# Tuning an antibody Fv against a bacterial DUF1858 domain-containing protein

Target sequence: MEKEVITKNMVINDVIKKYPKTITVFSKFKVDACCGGGFSIEKTAGASGIDMNSLLTELNKVVAASGK

Starting Fv, numbered sequentially along each chain: VH: QVQLVQSGGEVKKPGASVKVSCKASGYTFTSYLISWVRQAPGQGLEWMGWIDPKKGETNYEQKFQGRVTMTTDTSTGTAYMELRSLTSDDTAVYYCARGHGFSLFPKLSGVLGVWGQGTTVTVSS VL: DIQLTQSPDSLAVSLGERATINCKSSQSLFDDDFDLNFLAWYQQKPGQPPKLLIYWASKLHSGVPDRFSGSGSGTDFTLTISSLQAEDVAVYYCQQSFKSPVTFGGGTKVDIK

This is the structural model for those sequences.
Amino acid sequence: MEKEVITKNMVINDVIKKYPKTITVFSKFKVDACCGGGFSIEKTAGASGIDMNSLLTELNKVVAASGK
Amino acid sequence: QVQLVQSGGEVKKPGASVKVSCKASGYTFTSYLISWVRQAPGQGLEWMGWIDPKKGETNYEQKFQGRVTMTTDTSTGTAYMELRSLTSDDTAVYYCARGHGFSLFPKLSGVLGVWGQGTTVTVSS
Amino acid sequence: DIQLTQSPDSLAVSLGERATINCKSSQSLFDDDFDLNFLAWYQQKPGQPPKLLIYWASKLHSGVPDRFSGSGSGTDFTLTISSLQAEDVAVYYCQQSFKSPVTFGGGTKVDIK
Repeated sequence: MEKEVITKNMVINDVIKKYPKTITVFSKFKVDACCGGGFSIEKTAGASGIDMNSLLTELNKVVAASGK
Repeated sequence: QVQLVQSGGEVKKPGASVKVSCKASGYTFTSYLISWVRQAPGQGLEWMGWIDPKKGETNYEQKFQGRVTMTTDTSTGTAYMELRSLTSDDTAVYYCARGHGFSLFPKLSGVLGVWGQGTTVTVSS
Repeated sequence: DIQLTQSPDSLAVSLGERATINCKSSQSLFDDDFDLNFLAWYQQKPGQPPKLLIYWASKLHSGVPDRFSGSGSGTDFTLTISSLQAEDVAVYYCQQSFKSPVTFGGGTKVDIK
């Protein structure tokens, strides 16, 4: 079972800085609509009512596909 | 609704200063850069700079360095752009705009998804 | 500074026909880390602020009709209006955010023939 690279407590801007290709996933889920990337995935997704499990799945899929 | 509402048009004499306000609503003000863009009559768009409302950090286009000051008031969610030593070449519509997407990456924040209605500044003797 | 050159300066297109606007950048706008081109397109009608149409070269902004599309990579980019409508009469600008200072193209005026 592969280890999850992106976890809910990571700050969104730090994730994008390390894994720039994750930007399209955050944009797809409209994570930036109200609050920007200055908070954790959990805090931002919770405040916006976003399905966190789906978001984390897509983020980790992108990171795995990029080889990083 | 995300909205940027600007102050009214102004007529100024050469040598004066102008300060344009931009009231933001409908989003977390401190999470996004605010850019200022101007447009002289019949001309194209000219980027002037941006401000980070959280840190107060600014990035000015070199043409305006020394003449422009961008500030924010986070308690009211309002951005300000002051342009000093006005000449007739400064006659333009001045826009504030908010980045589309993630606020702290200039490449992403430079995509301007939300625009104010514009403020006409006329500089005449 | 990155310069953006738009062509043509103006064009007239019959209603329902294709309009094509080109934007050439003095430097590549492609970022290997993001895997994106930082080129956007704006529409501006008289007396109105610019309206974002397309960003990342080809991503359609929410609420923009799908007759608008963007293509290109690196230094050469194209905005296409597949079937020109009367409400599409406007000036169109490309814009790069790849490097500071942010710069715009000179604009392309689109009219009905």

Every structure and outcome here came from computer prediction, not from an experiment.

## Candidate 1: VH F102T + VL L36D

VH Phe102, in CDR-H3, lay against target Ile12, Ile16, Ile23, Phe26, Val31, Asp32, Gly36 and Gly37, while VL Leu36, in CDR-L1, only grazed target Ile23. Computed binding fell sharply, and the starting Fv remained the current lead.

No reliable pose emerged. Threonine probably could not fill the largely nonpolar site that had held the ring, although the new charge near target Ile23 may also have hurt.

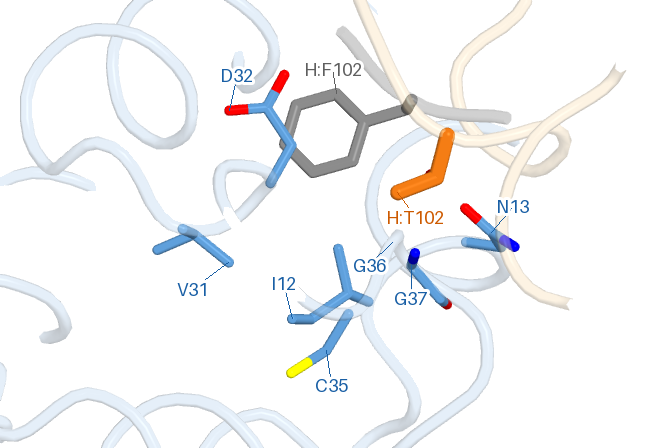
VH F102T overlaid on the earlier pose near target Ile12, Val31 and Asp32, with the old side chain gray, the new one orange and target residues blue. Dashes in these pictures mark polar contacts in a single prediction; a bond that most other predictions lack is treated as absent in the text.

## Candidate 2: VH L104I + VL D33Q

VH Leu104, in CDR-H3, rested on target Asn13. VL Asp33, in CDR-L1, touched target Pro20 and made a backbone hydrogen bond to Lys21. Computed binding held about level, and neither mutation was kept.

VH Ile104 and VL Gln33 preserved the packing, but VL residues 32 and 33 both lost their backbone bonds to target Lys21. Those bonds seemed dispensable here.

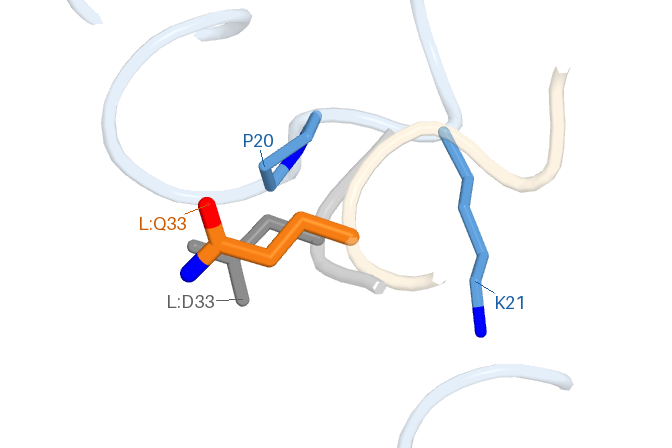
VL D33Q beside target Pro20 and Lys21.

## Candidate 3: VH F105D + VH L108Y

Both positions lay in CDR-H3, where Phe105 covered target Asn13, Ile16 and Lys17, and Leu108 met target Ile23. The modelled interface deteriorated, so the pair was dropped.

VH Tyr108 still reached target Ile23, but VH Asp105 found no stable contact, and VH Ser31 lost its hydrogen bond to target Cys35. A short carboxylate was probably a poor substitute for a broad ring, even with a target lysine nearby.

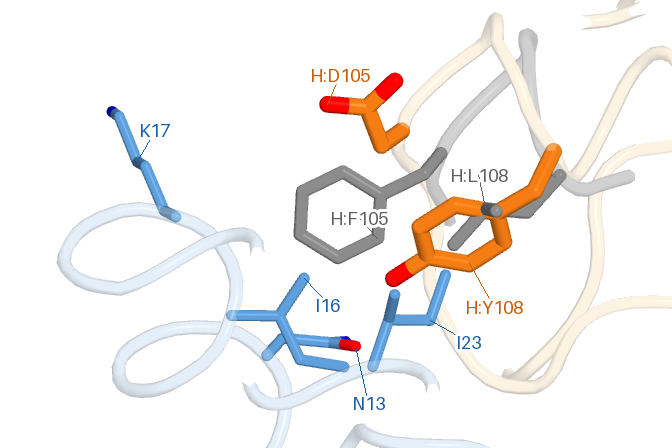
VH F105D + L108Y with target Asn13, Ile16, Lys17 and Ile23.

## Candidate 4: VH Y32W + VL D33I

VH Tyr32, in CDR-H1, hydrogen-bonded to the backbone of target Asp32 and leaned on Cys34. VL Asp33 contacted target Pro20 and Lys21. Computed binding dropped steeply, leaving the current lead in place.

The complex had no dependable pose to inspect. Either the bulkier ring or the nonpolar, branched residue in an aspartate-rich loop could have been responsible.

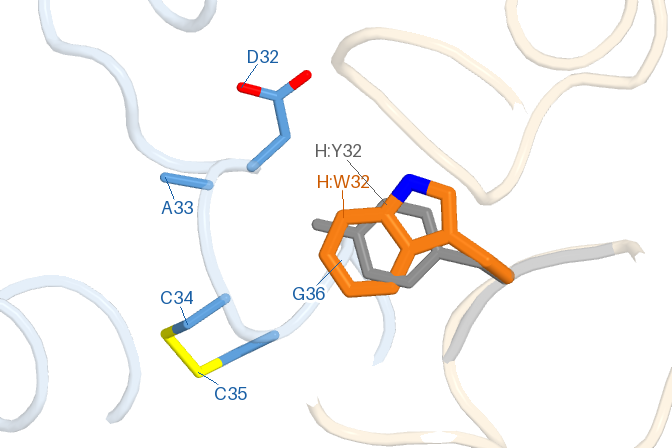
VH Y32W superimposed on the earlier pose, with target Asp32 through Gly36.

## Candidate 5: VH T30E + VH S31Y

In CDR-H1, Thr30 had no lasting target contact, while Ser31 touched target Cys35 and hydrogen-bonded to its backbone. The modelled interface was essentially no better or worse, and the current lead stayed.

VH Glu30 remained unengaged. VH Tyr31 gave up the hydrogen bond but spread over target Cys35, Gly36 and Phe39, so the added packing may simply have offset the loss.

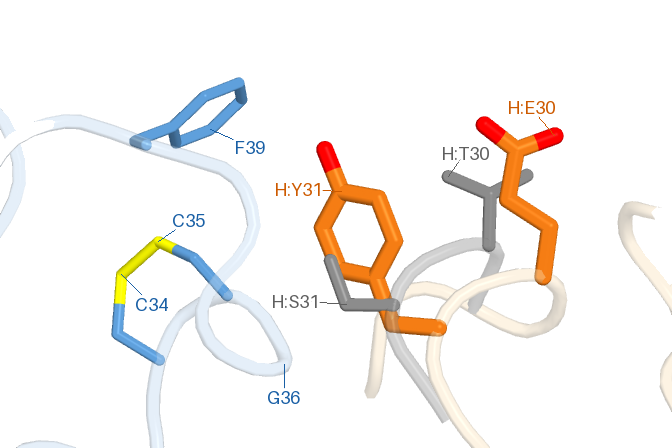
VH T30E + S31Y near target Cys35, Gly36 and Phe39.

## Candidate 6: VH T28S + VL L36G

VH Thr28, in CDR-H1, brushed target Cys34, and VL Leu36 brushed target Ile23. Computed binding went down by a wide margin, and both mutations were discarded.

No trustworthy pose was found, and such faint contacts did not explain the loss. Since candidate 1 had also replaced VL Leu36, that leucine may have supported the shape of CDR-L1, though neither candidate isolated it.

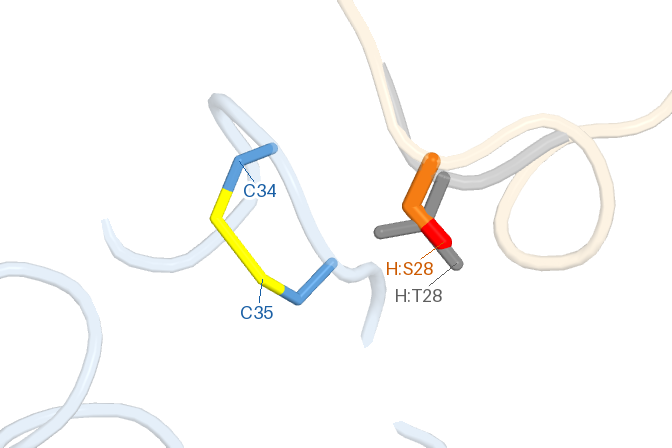
VH T28S placed on the earlier pose beside target Cys34 and Cys35.

## Candidate 7: VH S31G + VH S103P

VH Ser31 packed against and hydrogen-bonded to target Cys35, while VH Ser103, in CDR-H3, skimmed target Gly36. Computed binding went up, and this candidate became the current lead.

VH Gly31 made only light contact with target Cys35 and Gly36, but VH Pro103 settled against Gly36. Proline may have stiffened CDR-H3 while offering a compact surface to the target's glycine-rich loop, although the two mutations shared the credit.

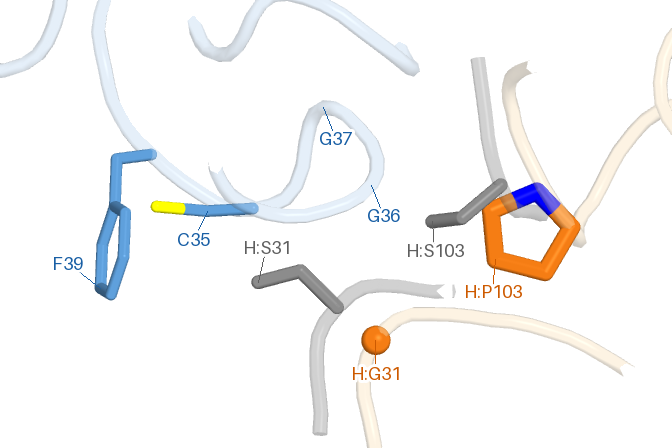
VH S31G + S103P against target Cys35, Gly36, Gly37 and Phe39.

## Candidate 8: VH F105Y + VL F34G

VH Phe105 lay across target Asn13, Ile16 and Lys17, and VL Phe34, in CDR-L1, covered target Pro20 and Ile23. The modelled interface deteriorated severely, and candidate 7 remained the current lead.

The prediction gave no convincing pose. Removing an entire ring from a nonpolar patch seemed the likelier cause, but the added hydroxyl at VH 105 could not be cleared.

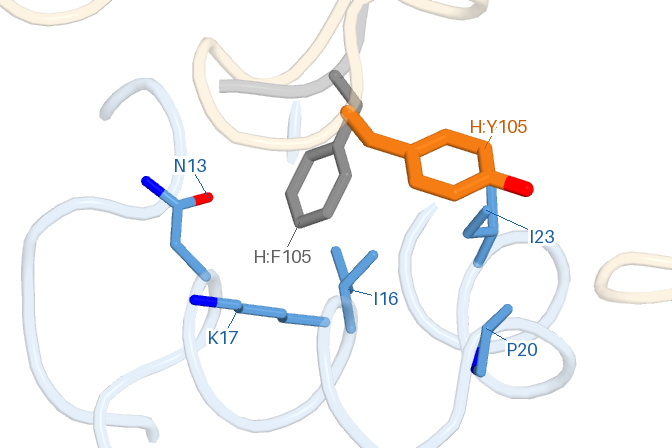
VH F105Y with target Asn13, Ile16, Lys17, Pro20 and Ile23.

## Candidate 9: VH F102L + VL D33L

In the current lead, VH Phe102 contacted target Ile12, Ile16, Ile23, Asp32, Gly36 and Gly37, and VL Asp33 still met target Pro20 and Lys21. A large fall in computed binding ruled this pair out.

VH Leu102 reached only target Ile16, Ile23 and Ala33, and VH Pro103 came away from target Gly36. VL Leu33 kept target Pro20 but lost the backbone bond. The site around VH 102 appeared to need a ring's size and shape, although a nonpolar residue at VL 33 was also suspect, as in candidate 4.

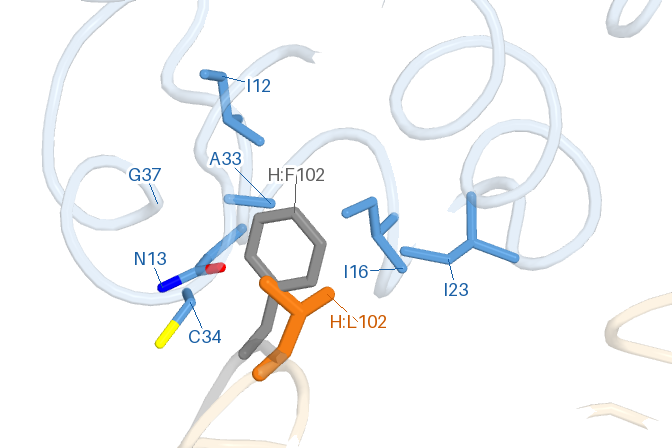
VH F102L among target Ile12, Ile16, Ile23 and Ala33.

## Candidate 10: VH Y32W + VL D32N

VH Tyr32 now hydrogen-bonded to the backbone of target Ala33 and Cys34 and packed against Cys34. VL Asp32, in CDR-L1, made a backbone hydrogen bond to target Lys21. Computed binding was effectively unchanged, so the current lead was retained.

VH Trp32 stretched along target Ala33 through Gly36, while VL Asn32 only grazed target Lys21. Tryptophan could therefore fit, which shifted suspicion in candidate 4 toward VL D33I, though the background had changed.

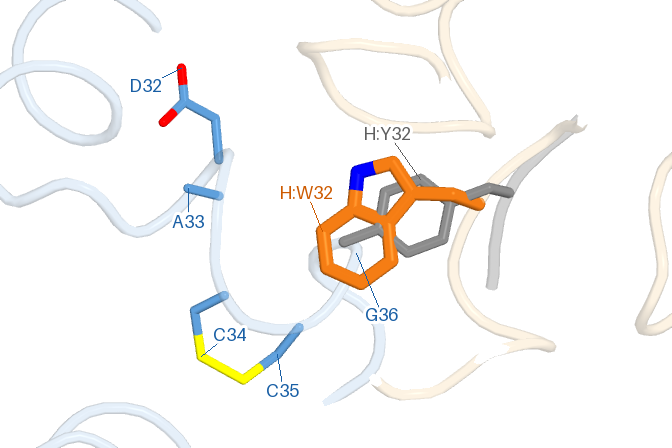
VH Y32W alongside target Asp32 through Gly36.

## Candidate 11: VL D32N + VL F34S

VL Asp32 had its backbone bond to target Lys21, and VL Phe34 rested on target Pro20 and Ile23. The modelled interface became much worse, and the mutations were set aside.

VL Asn32 again made only slight contact, while VL Ser34 kept target Pro20 but lost Ile23. VH Tyr32 let go of target Cys34, and a new salt bridge from VL Asp35 to target Lys21 did not compensate. Because D32N had been tolerated in candidate 10, losing the ring was the probable cause.

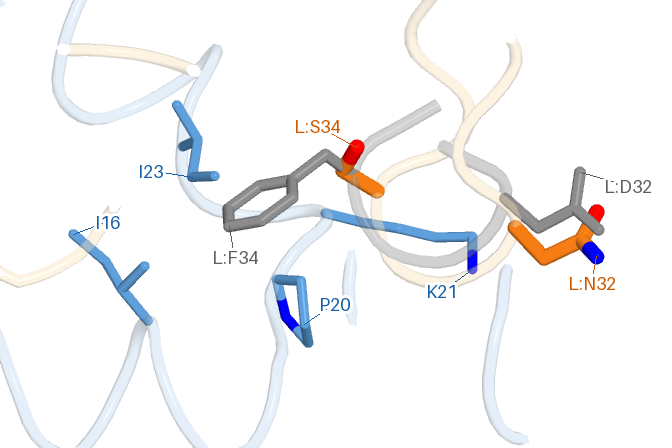
VL D32N + F34S near target Pro20, Lys21 and Ile23.

## Candidate 12: VH G31L + VL Y55T

VH Gly31 lightly touched target Cys35 and Gly36, and VL Tyr55, a framework residue, just reached target Ser27. Computed binding went down, and candidate 7 stayed in front.

VH Leu31 packed against target Cys35, VL Thr55 had no persistent contact, and VL Lys59 gained a hydrogen bond to target Ser27. However, VH Tyr32 lost its packing on target Cys34, and both CDR-L1 backbone bonds to target Lys21 disappeared. Such scattered changes suggested a shifted fit that could not be assigned to either mutation.

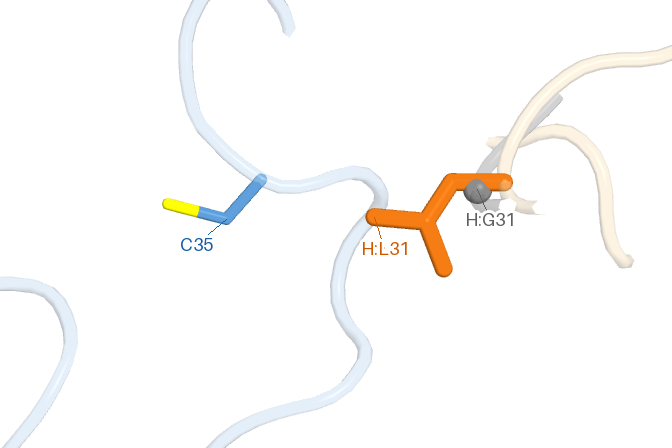
VH G31L next to target Cys35.

## Candidate 13: VH H100S + VH L108V

Within CDR-H3, His100 made marginal contact with target Asp32, and Leu108 packed against target Ile23. The modelled interface improved, making this the current lead.

VH Ser100 and Val108 kept the same contacts, while VH Tyr32 lost target Cys34 and VH Phe102 lost target Gly36. The contacts did not account for the gain. Smaller side chains may have let the loop settle more comfortably.

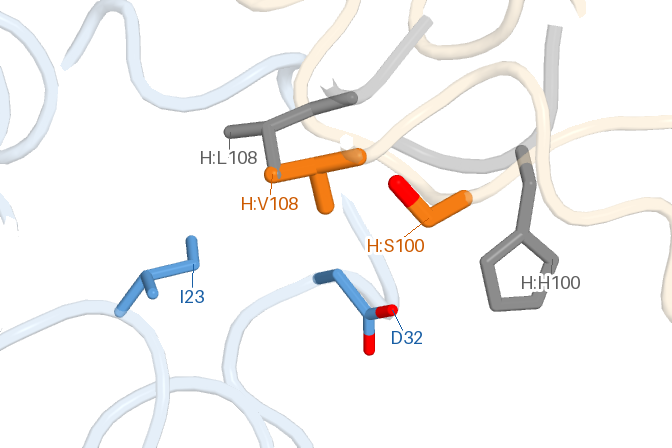
VH H100S + L108V with target Ile23 and Asp32.

## Candidate 14: VH Y32F + VH D52N

VH Tyr32 by now packed against target Asp32 and Ala33 and hydrogen-bonded to their backbone. VH Asp52, in CDR-H2, had no regular target contact. Computed binding rose, and both mutations passed into the current lead.

VH Phe32 lay against target Ala33 and Cys34, while VH Asn52 stayed unengaged. The ring may have fitted these small residues well without a hydroxyl to satisfy, but an indirect benefit from removing the charge at VH 52 was also possible.

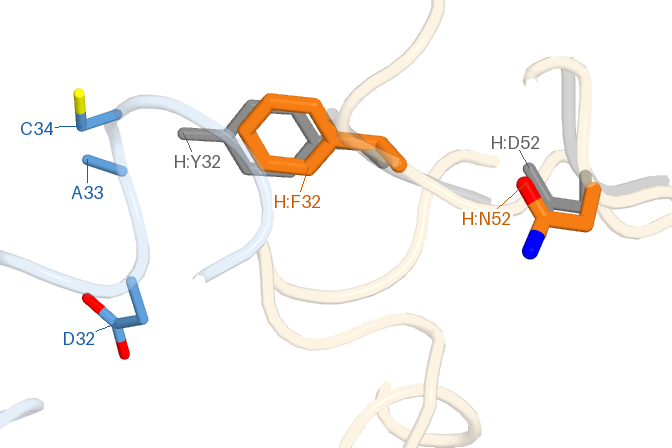
VH Y32F + D52N with target Asp32, Ala33 and Cys34.

## Candidate 15: VH F32Y + VH P103V

VH Phe32 contacted target Ala33 and Cys34, and VH Pro103 sat against target Gly36. The modelled interface deteriorated, so candidate 14 remained the current lead.

VH Tyr32 moved onto target Cys35 and hydrogen-bonded to the backbone of Cys35 and Gly36, while VH Val103 lost stable contact. New hydrogen bonds also linked VH Gly101 to target Gly37 and VL Tyr55 to target Ser27. These apparently could not replace what phenylalanine, proline or both had provided.

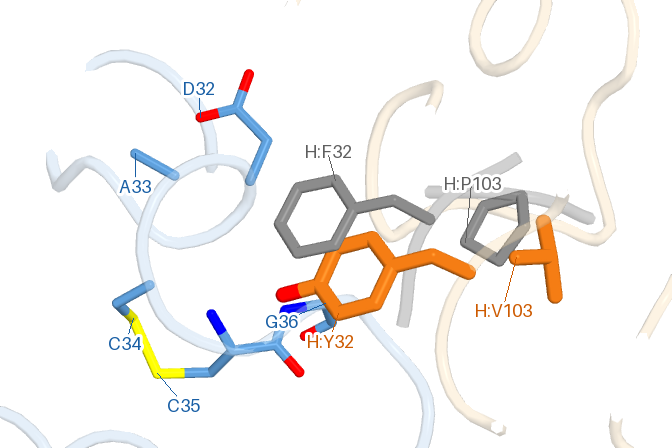
VH F32Y + P103V along target Asp32 through Gly36.

## Candidate 16: VH F105V + VL D32H

VH Phe105 spanned target Asn13, Ile16 and Lys17, and VL Asp32 held its backbone bond to target Lys21. Computed binding declined heavily, and the current lead stood.

VL His32 preserved the bond, but VH Val105 touched only target Ile16. VH Phe32 slid to target Cys35 and Gly36, VH Gly101 gained a backbone bond to target Gly37, and VH Phe102 lost target Phe26. Valine was probably too small to span the helical surface and steady the pose.

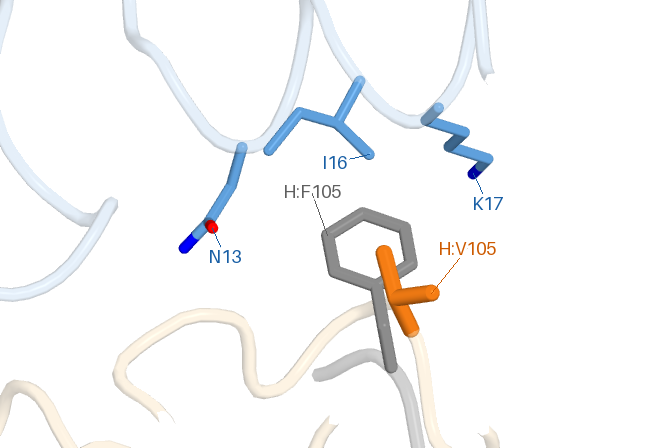
VH F105V facing target Asn13, Ile16 and Lys17.

## Candidate 17: VH F105A + VH V108A

VH Phe105 covered target Asn13, Ile16 and Lys17, while VH Val108 rested on target Ile23. The modelled interface suffered badly, and the pair was rejected.

VH Ala105 had no consistent contact, and VH Ala108 scarcely reached target Ile23. VH Pro103 and Leu104 also lost their packing, while CDR-H1 shifted and VH Thr28 gained a backbone bond to target Cys34. Trimming two nonpolar side chains probably left CDR-H3 poorly seated.

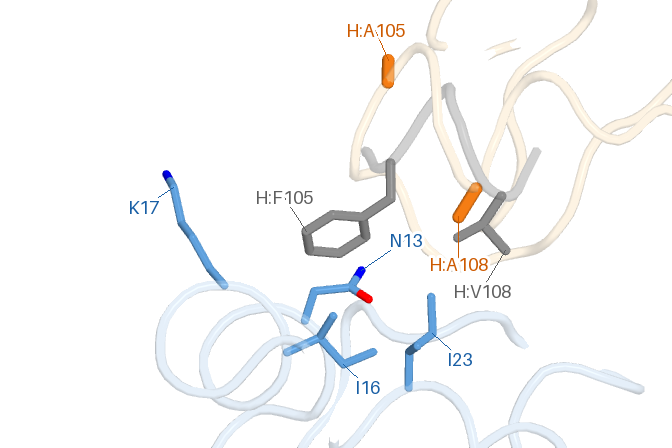
VH F105A + V108A with target Asn13, Ile16, Lys17 and Ile23.

## The best design and what the target favored

Candidate 14 was the best overall, with a confidently modelled interface and computed binding far above the start. It carried VH S31G + Y32F + D52N + H100S + S103P + L108V and an unchanged VL.

Final sequence: VH: QVQLVQSGGEVKKPGASVKVSCKASGYTFTGFLISWVRQAPGQGLEWMGWINPKKGETNYEQKFQGRVTMTTDTSTGTAYMELRSLTSDDTAVYYCARGSGFPLFPKVSGVLGVWGQGTTVTVSS VL: DIQLTQSPDSLAVSLGERATINCKSSQSLFDDDFDLNFLAWYQQKPGQPPKLLIYWASKLHSGVPDRFSGSGSGTDFTLTISSLQAEDVAVYYCQQSFKSPVTFGGGTKVDIK

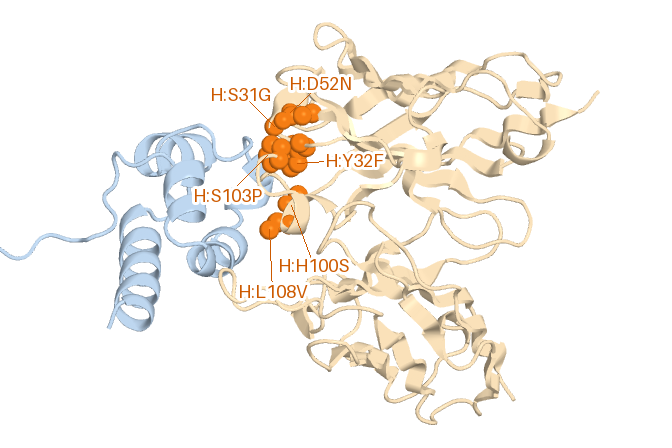
The whole final complex, with the target pale blue, the binder pale orange and side chains that differ from the start shown as orange spheres.

The predictions favored three phenylalanines on the target's helices. VH Phe102 filled the site lined by target Ile12, Ile16, Ile23, Phe26 and Val31, VH Phe105 covered target Asn13, Ile16 and Lys17, and VL Phe34 covered target Pro20 and Ile23. Every candidate that replaced one lost computed binding, although each carried a second mutation. VL Trp56, never varied, added packing on target Ile23, Thr24 and Ser27.

Along target Asp32 through Gly36, the predictions favored a ring at VH 32, with phenylalanine in the best design, and proline at VH 103 beside the backbone hydrogen bonds of VH Gly101. Compact Ser100 and Val108 suited VH when introduced together. VH 31 accepted both glycine and tyrosine, and VL 32 and 33 tolerated some polar replacements.

The changes to avoid, by these predictions, were shrinking the three phenylalanines or making them polar, and, less certainly, replacing VL Leu36 or putting a nonpolar residue at VL 33. Extra hydrogen bonds or a salt bridge did not rescue modelled binding once nonpolar packing had been lost.